Scientist: The target is the B5 domain of the phenylalanine--tRNA ligase beta subunit from Pyrococcus horikoshii: LTPKEFEVELDYIRKLSGLELNDGEIKELLEKMMYEVEISRGRAKLKYPAFRDDIMHARDILEDVLIAYGYNNIEP

The starting antibody Fv, numbered sequentially along each chain, is: VH: QVELVQSGAEVKKPGESLKISCKGSGYDFNVHWLGWVRQAPGKGLEWMGEIIPSYGGTEYSPSFQGQVTISADKSISTAYLQWSSLKASDTAMYYCARFNFSRDAFDYWGQGTLVTVSS VL: DIALTQPASVSGSPGQSITISCTGTSSDVGAELKFSWYQQHPGKAPKLMIYEDSKRPSGVSNRFSGSKSGNTASLTISGLQAEDEADYYCSSSADNSPEEVFGGGTKLTVL

The two are predicted to dock like this:
Amino acid sequence: LTPKEFEVELDYIRKLSGLELNDGEIKELLEKMMYEVEISRGRAKLKYPAFRDDIMHARDILEDVLIAYGYNNIEP
Amino acid sequence: QVELVQSGAEVKKPGESLKISCKGSGYDFNVHWLGWVRQAPGKGLEWMGEIIPSYGGTEYSPSFQGQVTISADKSISTAYLQWSSLKASDTAMYYCARFNFSRDAFDYWGQGTLVTVSS
Amino acid sequence: DIALTQPASVSGSPGQSITISCTGTSSDVGAELKFSWYQQHPGKAPKLMIYEDSKRPSGVSNRFSGSKSGNTASLTISGLQAEDEADYYCSSSADNSPEEVFGGGTKLTVL
Repeated sequence: LTPKEFEVELDYIRKLSGLELNDGEIKELLEKMMYEVEISRGRAKLKYPAFRDDIMHARDILEDVLIAYGYNNIEP
Repeated sequence: QVELVQSGAEVKKPGESLKISCKGSGYDFNVHWLGWVRQAPGKGLEWMGEIIPSYGGTEYSPSFQGQVTISADKSISTAYLQWSSLKASDTAMYYCARFNFSRDAFDYWGQGTLVTVSS
Repeated sequence: DIALTQPASVSGSPGQSITISCTGTSSDVGAELKFSWYQQHPGKAPKLMIYEDSKRPSGVSNRFSGSKSGNTASLTISGLQAEDEADYYCSSSADNSPEEVFGGGTKLTVL
């Protein structure tokens, strides 16, 4: 099985999330959700396992960013 | 194999509207950027803008912002370039092309749509 | 902002090597440009010949080579053939922008 790919604007992620995340922070959050992330010219190319059939829209990418962000901001 | 097939040639008068199409196959059309490139008769290539069909994100060249609309229908893997009111200066060949992120270049091109706008 | 300058025409004889230059300027000081080259025969769509300055897509002859020095890219065609007669465009983009800029094109004539 070939990994699936999705391209998205980083500013789109920032706009929809309302978070002031820089490109590196978005990359780190997505890597925590098991994406391989390449960034170029304000866009990201994401690779993820083919079994992730729940990733169909940019909103799904945003949701993964928000999930990872929430874990980072919850105190033990 | 990757293919981009464009709608046929158009002959129009100034002031008329027009919507031309580009249908992609052989790749995951909706999750990759697709660009539109203009070539006026005897002139060079001009990037007009790009769209990513999955969420409708668009980017326009400053020279074409507000002059055309780029859109897509992801259910039929088709992108569109649209004018609300054509001018004679819109006479040109229009290409769609797939942007390859890893190569930072347009690797597959449609055959072109010739638009002629004259009285 | 990026501007790309190419000579209007070049010519060569069959079997020779020719080089087409493309010089980029950017309003951003220190910006490094990455160049692509496209071949366009009359009435046909452009074809990607070189990307990332010097890489060839599968199916492009090794007679075509690209190089870069500073912000000047070069396309070299060795063993020139009649079928190489075409227009050649360089292209590049601004660092943090999806905007693509094309040079004005160079008409190659094979004499």

Colleague: Every structure and binding effect we discuss is computed, with nothing measured.

Scientist: The first candidate is heavy-chain F101I. What does the phenylalanine touch, and can isoleucine replace it?

Colleague: From CDR-H3, it rests against target Glu7, Glu38, Ile39, Ser40, Arg43, Ala44 and Lys45. The mutation is predicted to weaken binding, so we keep the starting design. Isoleucine reaches only Glu7 and Lys45 of that patch, probably because it lacks the ring's breadth.

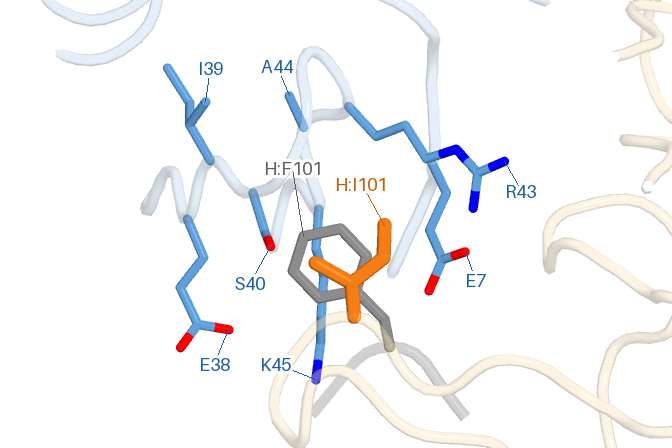
Heavy-chain F101I, with the old side chain gray, the new one orange, and target residues including Glu7, Arg43 and Lys45 blue. In every panel, a dashed line is a polar contact in that particular model; only those that persist from model to model count as bonds in the text.

Scientist: What about heavy-chain H32S, in CDR-H1?

Colleague: The histidine hydrogen-bonds to target Glu7. This candidate probably underperforms in silico and is set aside. Serine makes no lasting contact, perhaps being too short, and heavy-chain Val31 loses its backbone bond to the same glutamate.

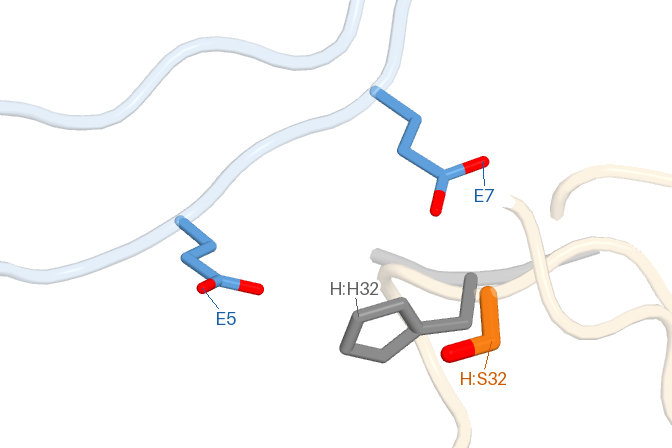
Heavy-chain H32S beside target Glu5 and Glu7.

Scientist: Light-chain Ala94, in CDR-L3, only grazes target Arg41. What does A94E do?

Colleague: Predicted binding is essentially unchanged, so alanine stays. Despite its complementary charge, glutamate also just grazes the arginine and forms no salt bridge.

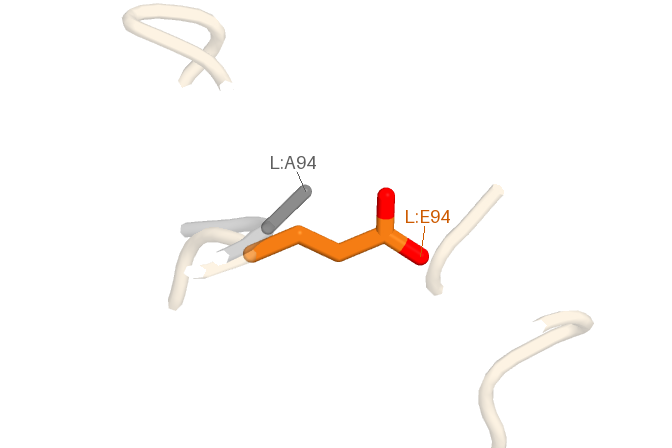
Light-chain A94E, with no target residue near enough to show.

Scientist: How about heavy-chain S102D + light-chain E100L?

Colleague: The CDR-H3 serine hydrogen-bonds to target Lys45, and the CDR-L3 glutamate forms a salt bridge with target Arg41. The pair is predicted to strengthen binding, making this the best design so far. Aspartate now forms a salt bridge with that lysine, though it sits near the like-charged target Glu38. Leucine lies against target Arg41, which gains a salt bridge to heavy-chain Glu50. The new charge pairings may explain the gain, but neither mutation can be credited alone.

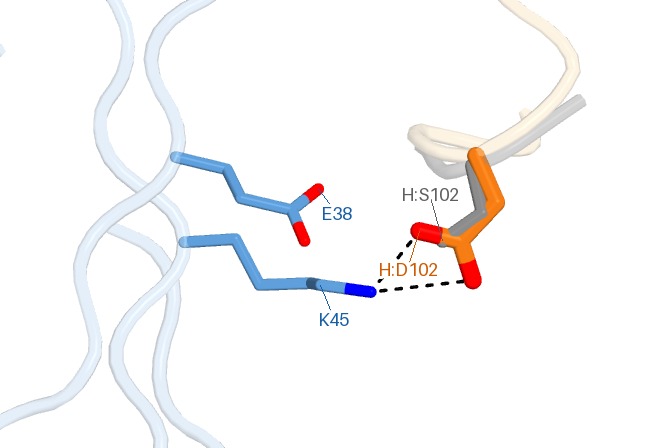
Heavy-chain S102D with target Glu38 and Lys45.

Scientist: In that design, light-chain Ala94 shares a backbone hydrogen bond with target Arg41. What happens with A94W?

Colleague: It is predicted to be harmless but no help, and is not kept. Tryptophan only brushes the arginine, suggesting that its bulk goes unused.

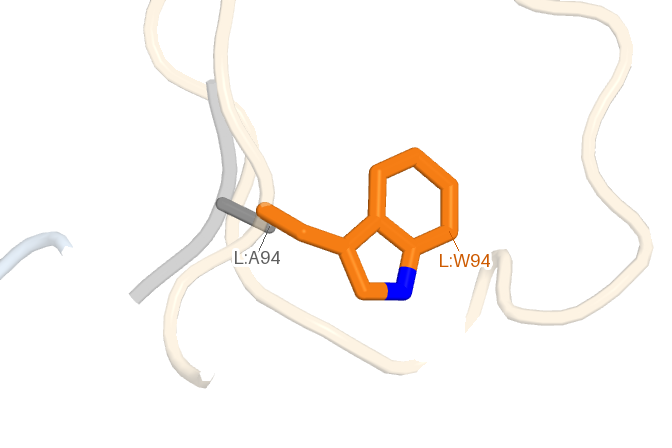
Light-chain A94W, with no target residue within drawing range.

Scientist: And light-chain L100W, where leucine lies against target Arg41?

Colleague: That underperforms the best design so far in silico, so leucine remains. Tryptophan still contacts the arginine, but heavy-chain Glu50 loses its salt bridge to it, and heavy-chain Ser54 and Tyr55 lose contact with target Phe6. The larger ring may disturb how the arginine is held.

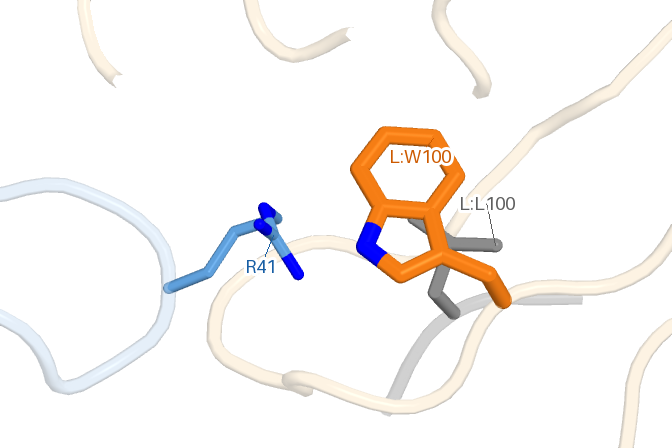
Light-chain L100W next to target Arg41.

Scientist: Light-chain Pro98, in CDR-L3, hydrogen-bonds to target Arg41 through its backbone. How does P98A fare?

Colleague: Predicted binding holds about level, and we retain proline. Alanine preserves that bond and adds one between the two backbones. Main-chain contacts like these apparently do not need the proline ring.

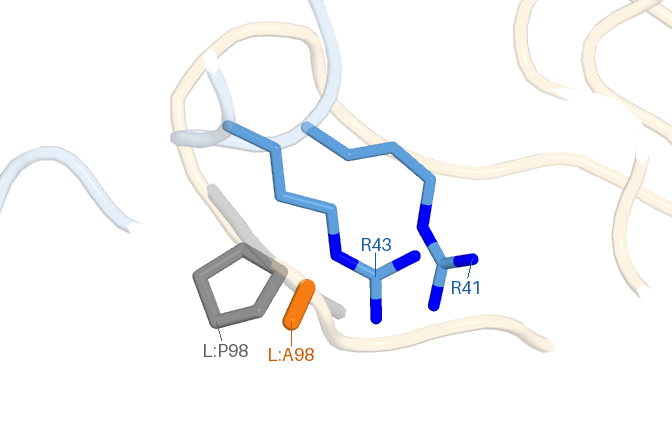
Light-chain P98A with target Arg41 and Arg43.

Scientist: What about heavy-chain F101Q? The ring still covers target Glu7 and most of the stretch from Glu38 to Lys45.

Colleague: It is predicted to be harmful and is dropped. Glutamine hydrogen-bonds to the backbone of target Ser40 and Arg43, but packs against only target Ser40 and Lys45. The polar bonds seem a poor trade for broad aromatic contact.

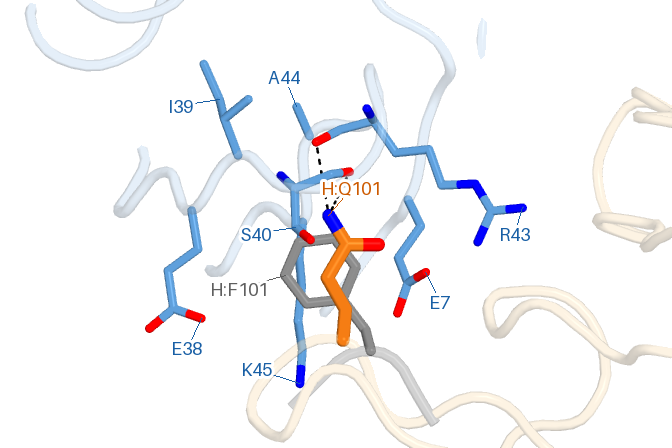
Heavy-chain F101Q among target residues including Ser40, Arg43 and Lys45.

Scientist: Heavy-chain Thr58, in CDR-H2, hardly reaches target Glu9. Does T58N matter?

Colleague: It makes little difference in silico, so threonine stays. Asparagine's contact is just as marginal, as might be expected at the edge of an interface.

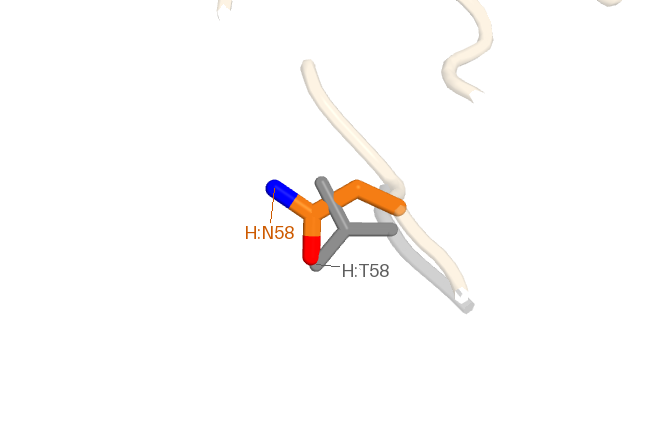
Heavy-chain T58N, with the target too distant to draw.

Scientist: What happens with heavy-chain W33Q + light-chain S93W?

Colleague: The CDR-H1 tryptophan lies against target Glu7, Glu9 and Arg43, hydrogen-bonding to the first, while the CDR-L3 serine touches target Arg41. Predicted binding is weaker, and neither mutation is kept. Glutamine hydrogen-bonds to target Glu7 and Arg41 but loses the ring's packing, and the new light-chain tryptophan contacts the same arginine that serine did. Lost packing is a plausible cause, though the two effects cannot be separated.

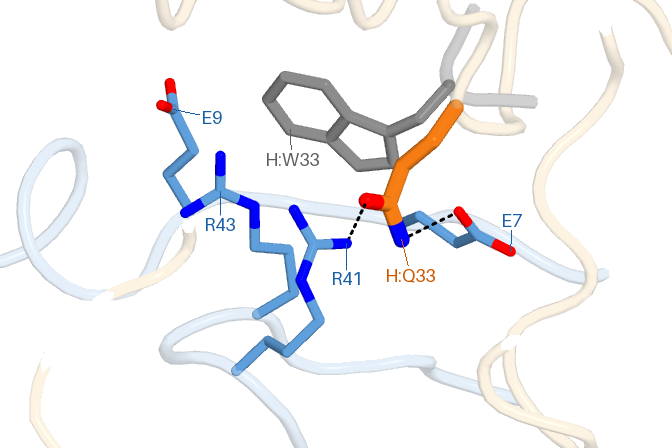
Heavy-chain W33Q with target Glu7, Glu9, Arg41 and Arg43.

Scientist: And heavy-chain Y55V + light-chain S97E?

Colleague: The CDR-H2 tyrosine nestles against target Phe6, Val8, Tyr12 and Ala58, and hydrogen-bonds to both the backbone and side chain of target Glu9. The CDR-L3 serine skims target Arg41 and Gly42. This pair is predicted to weaken binding greatly, so it is discarded. Valine retains only target Tyr12 and Ala58, and glutamate scarcely meets target Arg41. Losing the tyrosine's network seems the likelier cause, but no candidate isolates it.

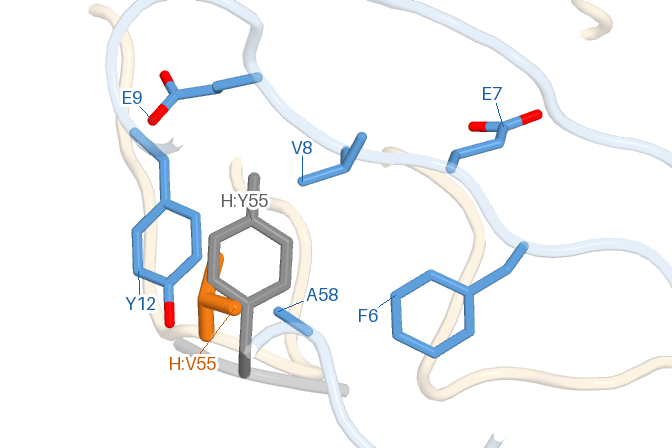
Heavy-chain Y55V amid target residues including Phe6, Val8, Glu9, Tyr12 and Ala58.

Scientist: Heavy-chain Val31, in CDR-H1, now makes only glancing contact with target Glu7. What does V31N do?

Colleague: It is predicted to be slightly helpful and joins the best design so far. Asparagine lightly touches target Phe6 and Glu7. A polar amide may suit this strand, but such faint contacts do not explain the gain.

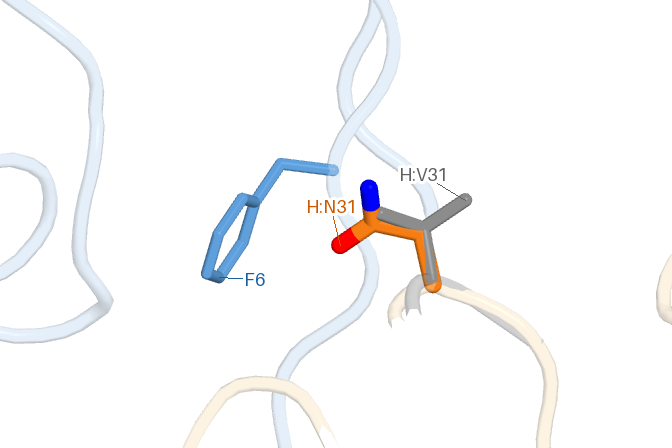
Heavy-chain V31N beside target Phe6.

Scientist: Heavy-chain Asp104, in CDR-H3, hydrogen-bonds to target Ser40. How does D104N fare?

Colleague: It narrowly outperforms the best design so far in silico and is carried forward. Asparagine removes a negative charge and only skims target Ser40 and Arg41. The contacts offer no clear reason for the improvement.

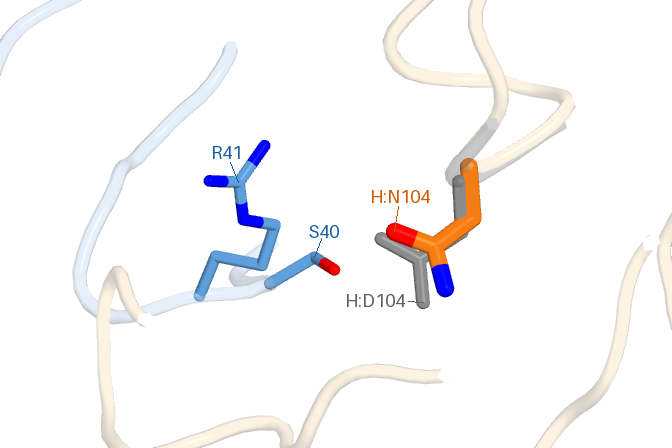
Heavy-chain D104N near target Ser40 and Arg41.

Scientist: What about heavy-chain E50T, in CDR-H2?

Colleague: The glutamate forms salt bridges with target Arg41 and Arg43. Predicted binding is far weaker after the mutation, so glutamate stays. The complex cannot be modelled reliably, leaving no new contacts to describe. A short, neutral threonine presumably cannot hold the two arginines.

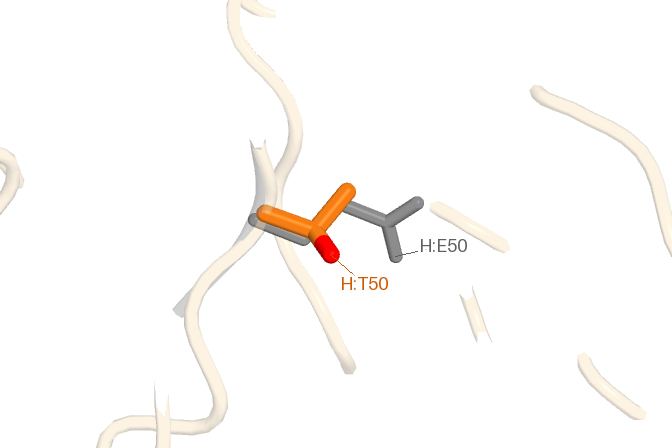
Heavy-chain E50T, with the old binder laid onto the new pose and no target residue close enough to show.

Scientist: How does heavy-chain F101I + light-chain S93T compare? Phenylalanine covers its usual patch, and serine touches target Arg41.

Colleague: It underperforms by a wide margin in silico and is not adopted. Threonine keeps the arginine contact, while isoleucine reaches target Glu7, Ser40, Arg43 and Lys45 but misses Glu38, Ile39 and Ala44. This fits the earlier cost of removing the ring, although threonine may contribute.

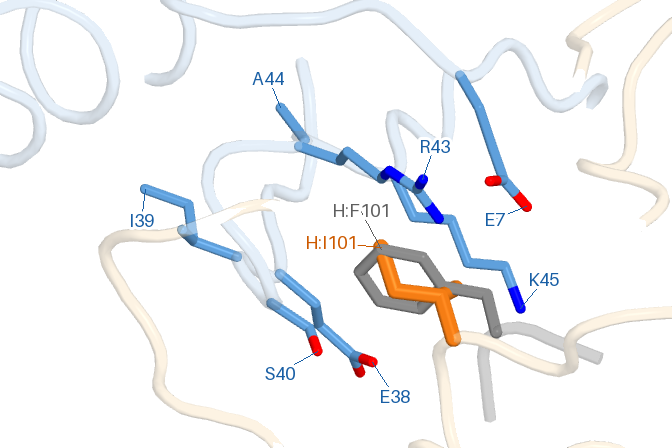
Heavy-chain F101I with target residues including Glu7, Ser40, Arg43 and Lys45.

Scientist: And light-chain P98A in the current design, where proline's backbone still bonds to target Arg41?

Colleague: It is predicted to be harmless, with no advantage, so proline remains. Alanine again keeps that bond and adds one between backbones, suggesting that the main chain does the work.

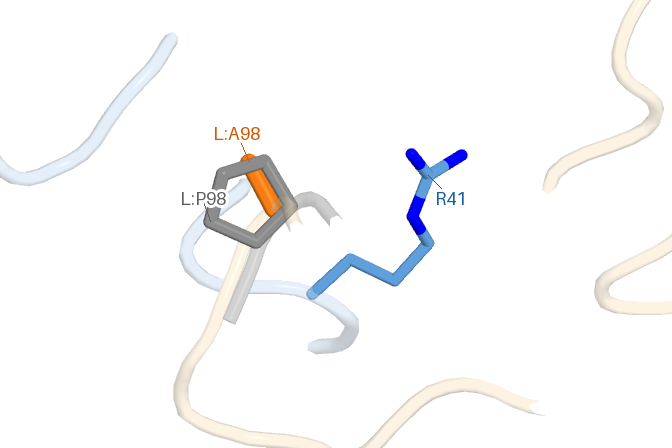
Light-chain P98A beside target Arg41.

Scientist: Which design is best overall?

Colleague: The one carrying heavy-chain V31N + S102D + D104N and light-chain E100L: VH: QVELVQSGAEVKKPGESLKISCKGSGYDFNNHWLGWVRQAPGKGLEWMGEIIPSYGGTEYSPSFQGQVTISADKSISTAYLQWSSLKASDTAMYYCARFNFDRNAFDYWGQGTLVTVSS VL: DIALTQPASVSGSPGQSITISCTGTSSDVGAELKFSWYQQHPGKAPKLMIYEDSKRPSGVSNRFSGSKSGNTASLTISGLQAEDEADYYCSSSADNSPELVFGGGTKLTVL

Its predicted binding is far stronger than the starting design's, with moderate confidence in the modelled interface. In this final model, heavy-chain Asn31 rests against target Phe6 and hydrogen-bonds to the backbone of target Glu5 and Glu7, a possible reason for its small benefit.

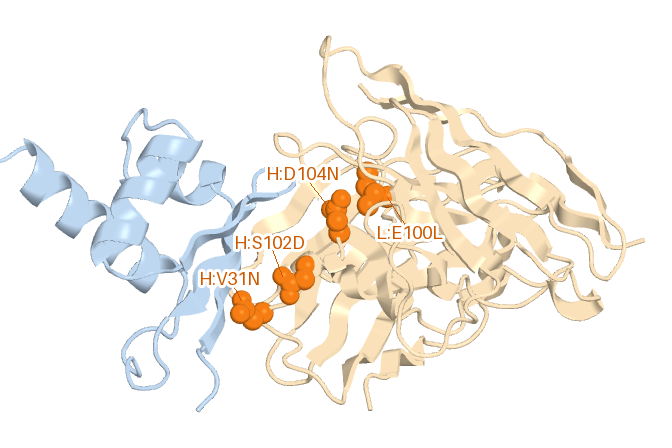
The whole final complex, with the target pale blue, the binder pale orange and side chains that differ from the start as orange spheres.

Scientist: So what does this target want from a binder?

Colleague: The predictions favor broad aromatic contact, most clearly from heavy-chain Phe101. Heavy-chain Trp33 and Tyr55 also appear important along the target strand around Glu9, though that evidence comes from paired mutations.

They also favor an acid at heavy-chain 50 to hold target Arg41 and Arg43, and the combination of heavy-chain Asp102 facing target Lys45 with light-chain Leu100 against target Arg41. Asparagine is slightly preferred at heavy-chain 31 and 104, while the substitutions at heavy-chain 58 and light-chain 94 and 98 make little difference.

They argue against replacing the heavy-chain 101 ring with isoleucine or glutamine, giving up the acid at heavy-chain 50, enlarging light-chain 100 to tryptophan and, less certainly, shortening heavy-chain His32 to serine.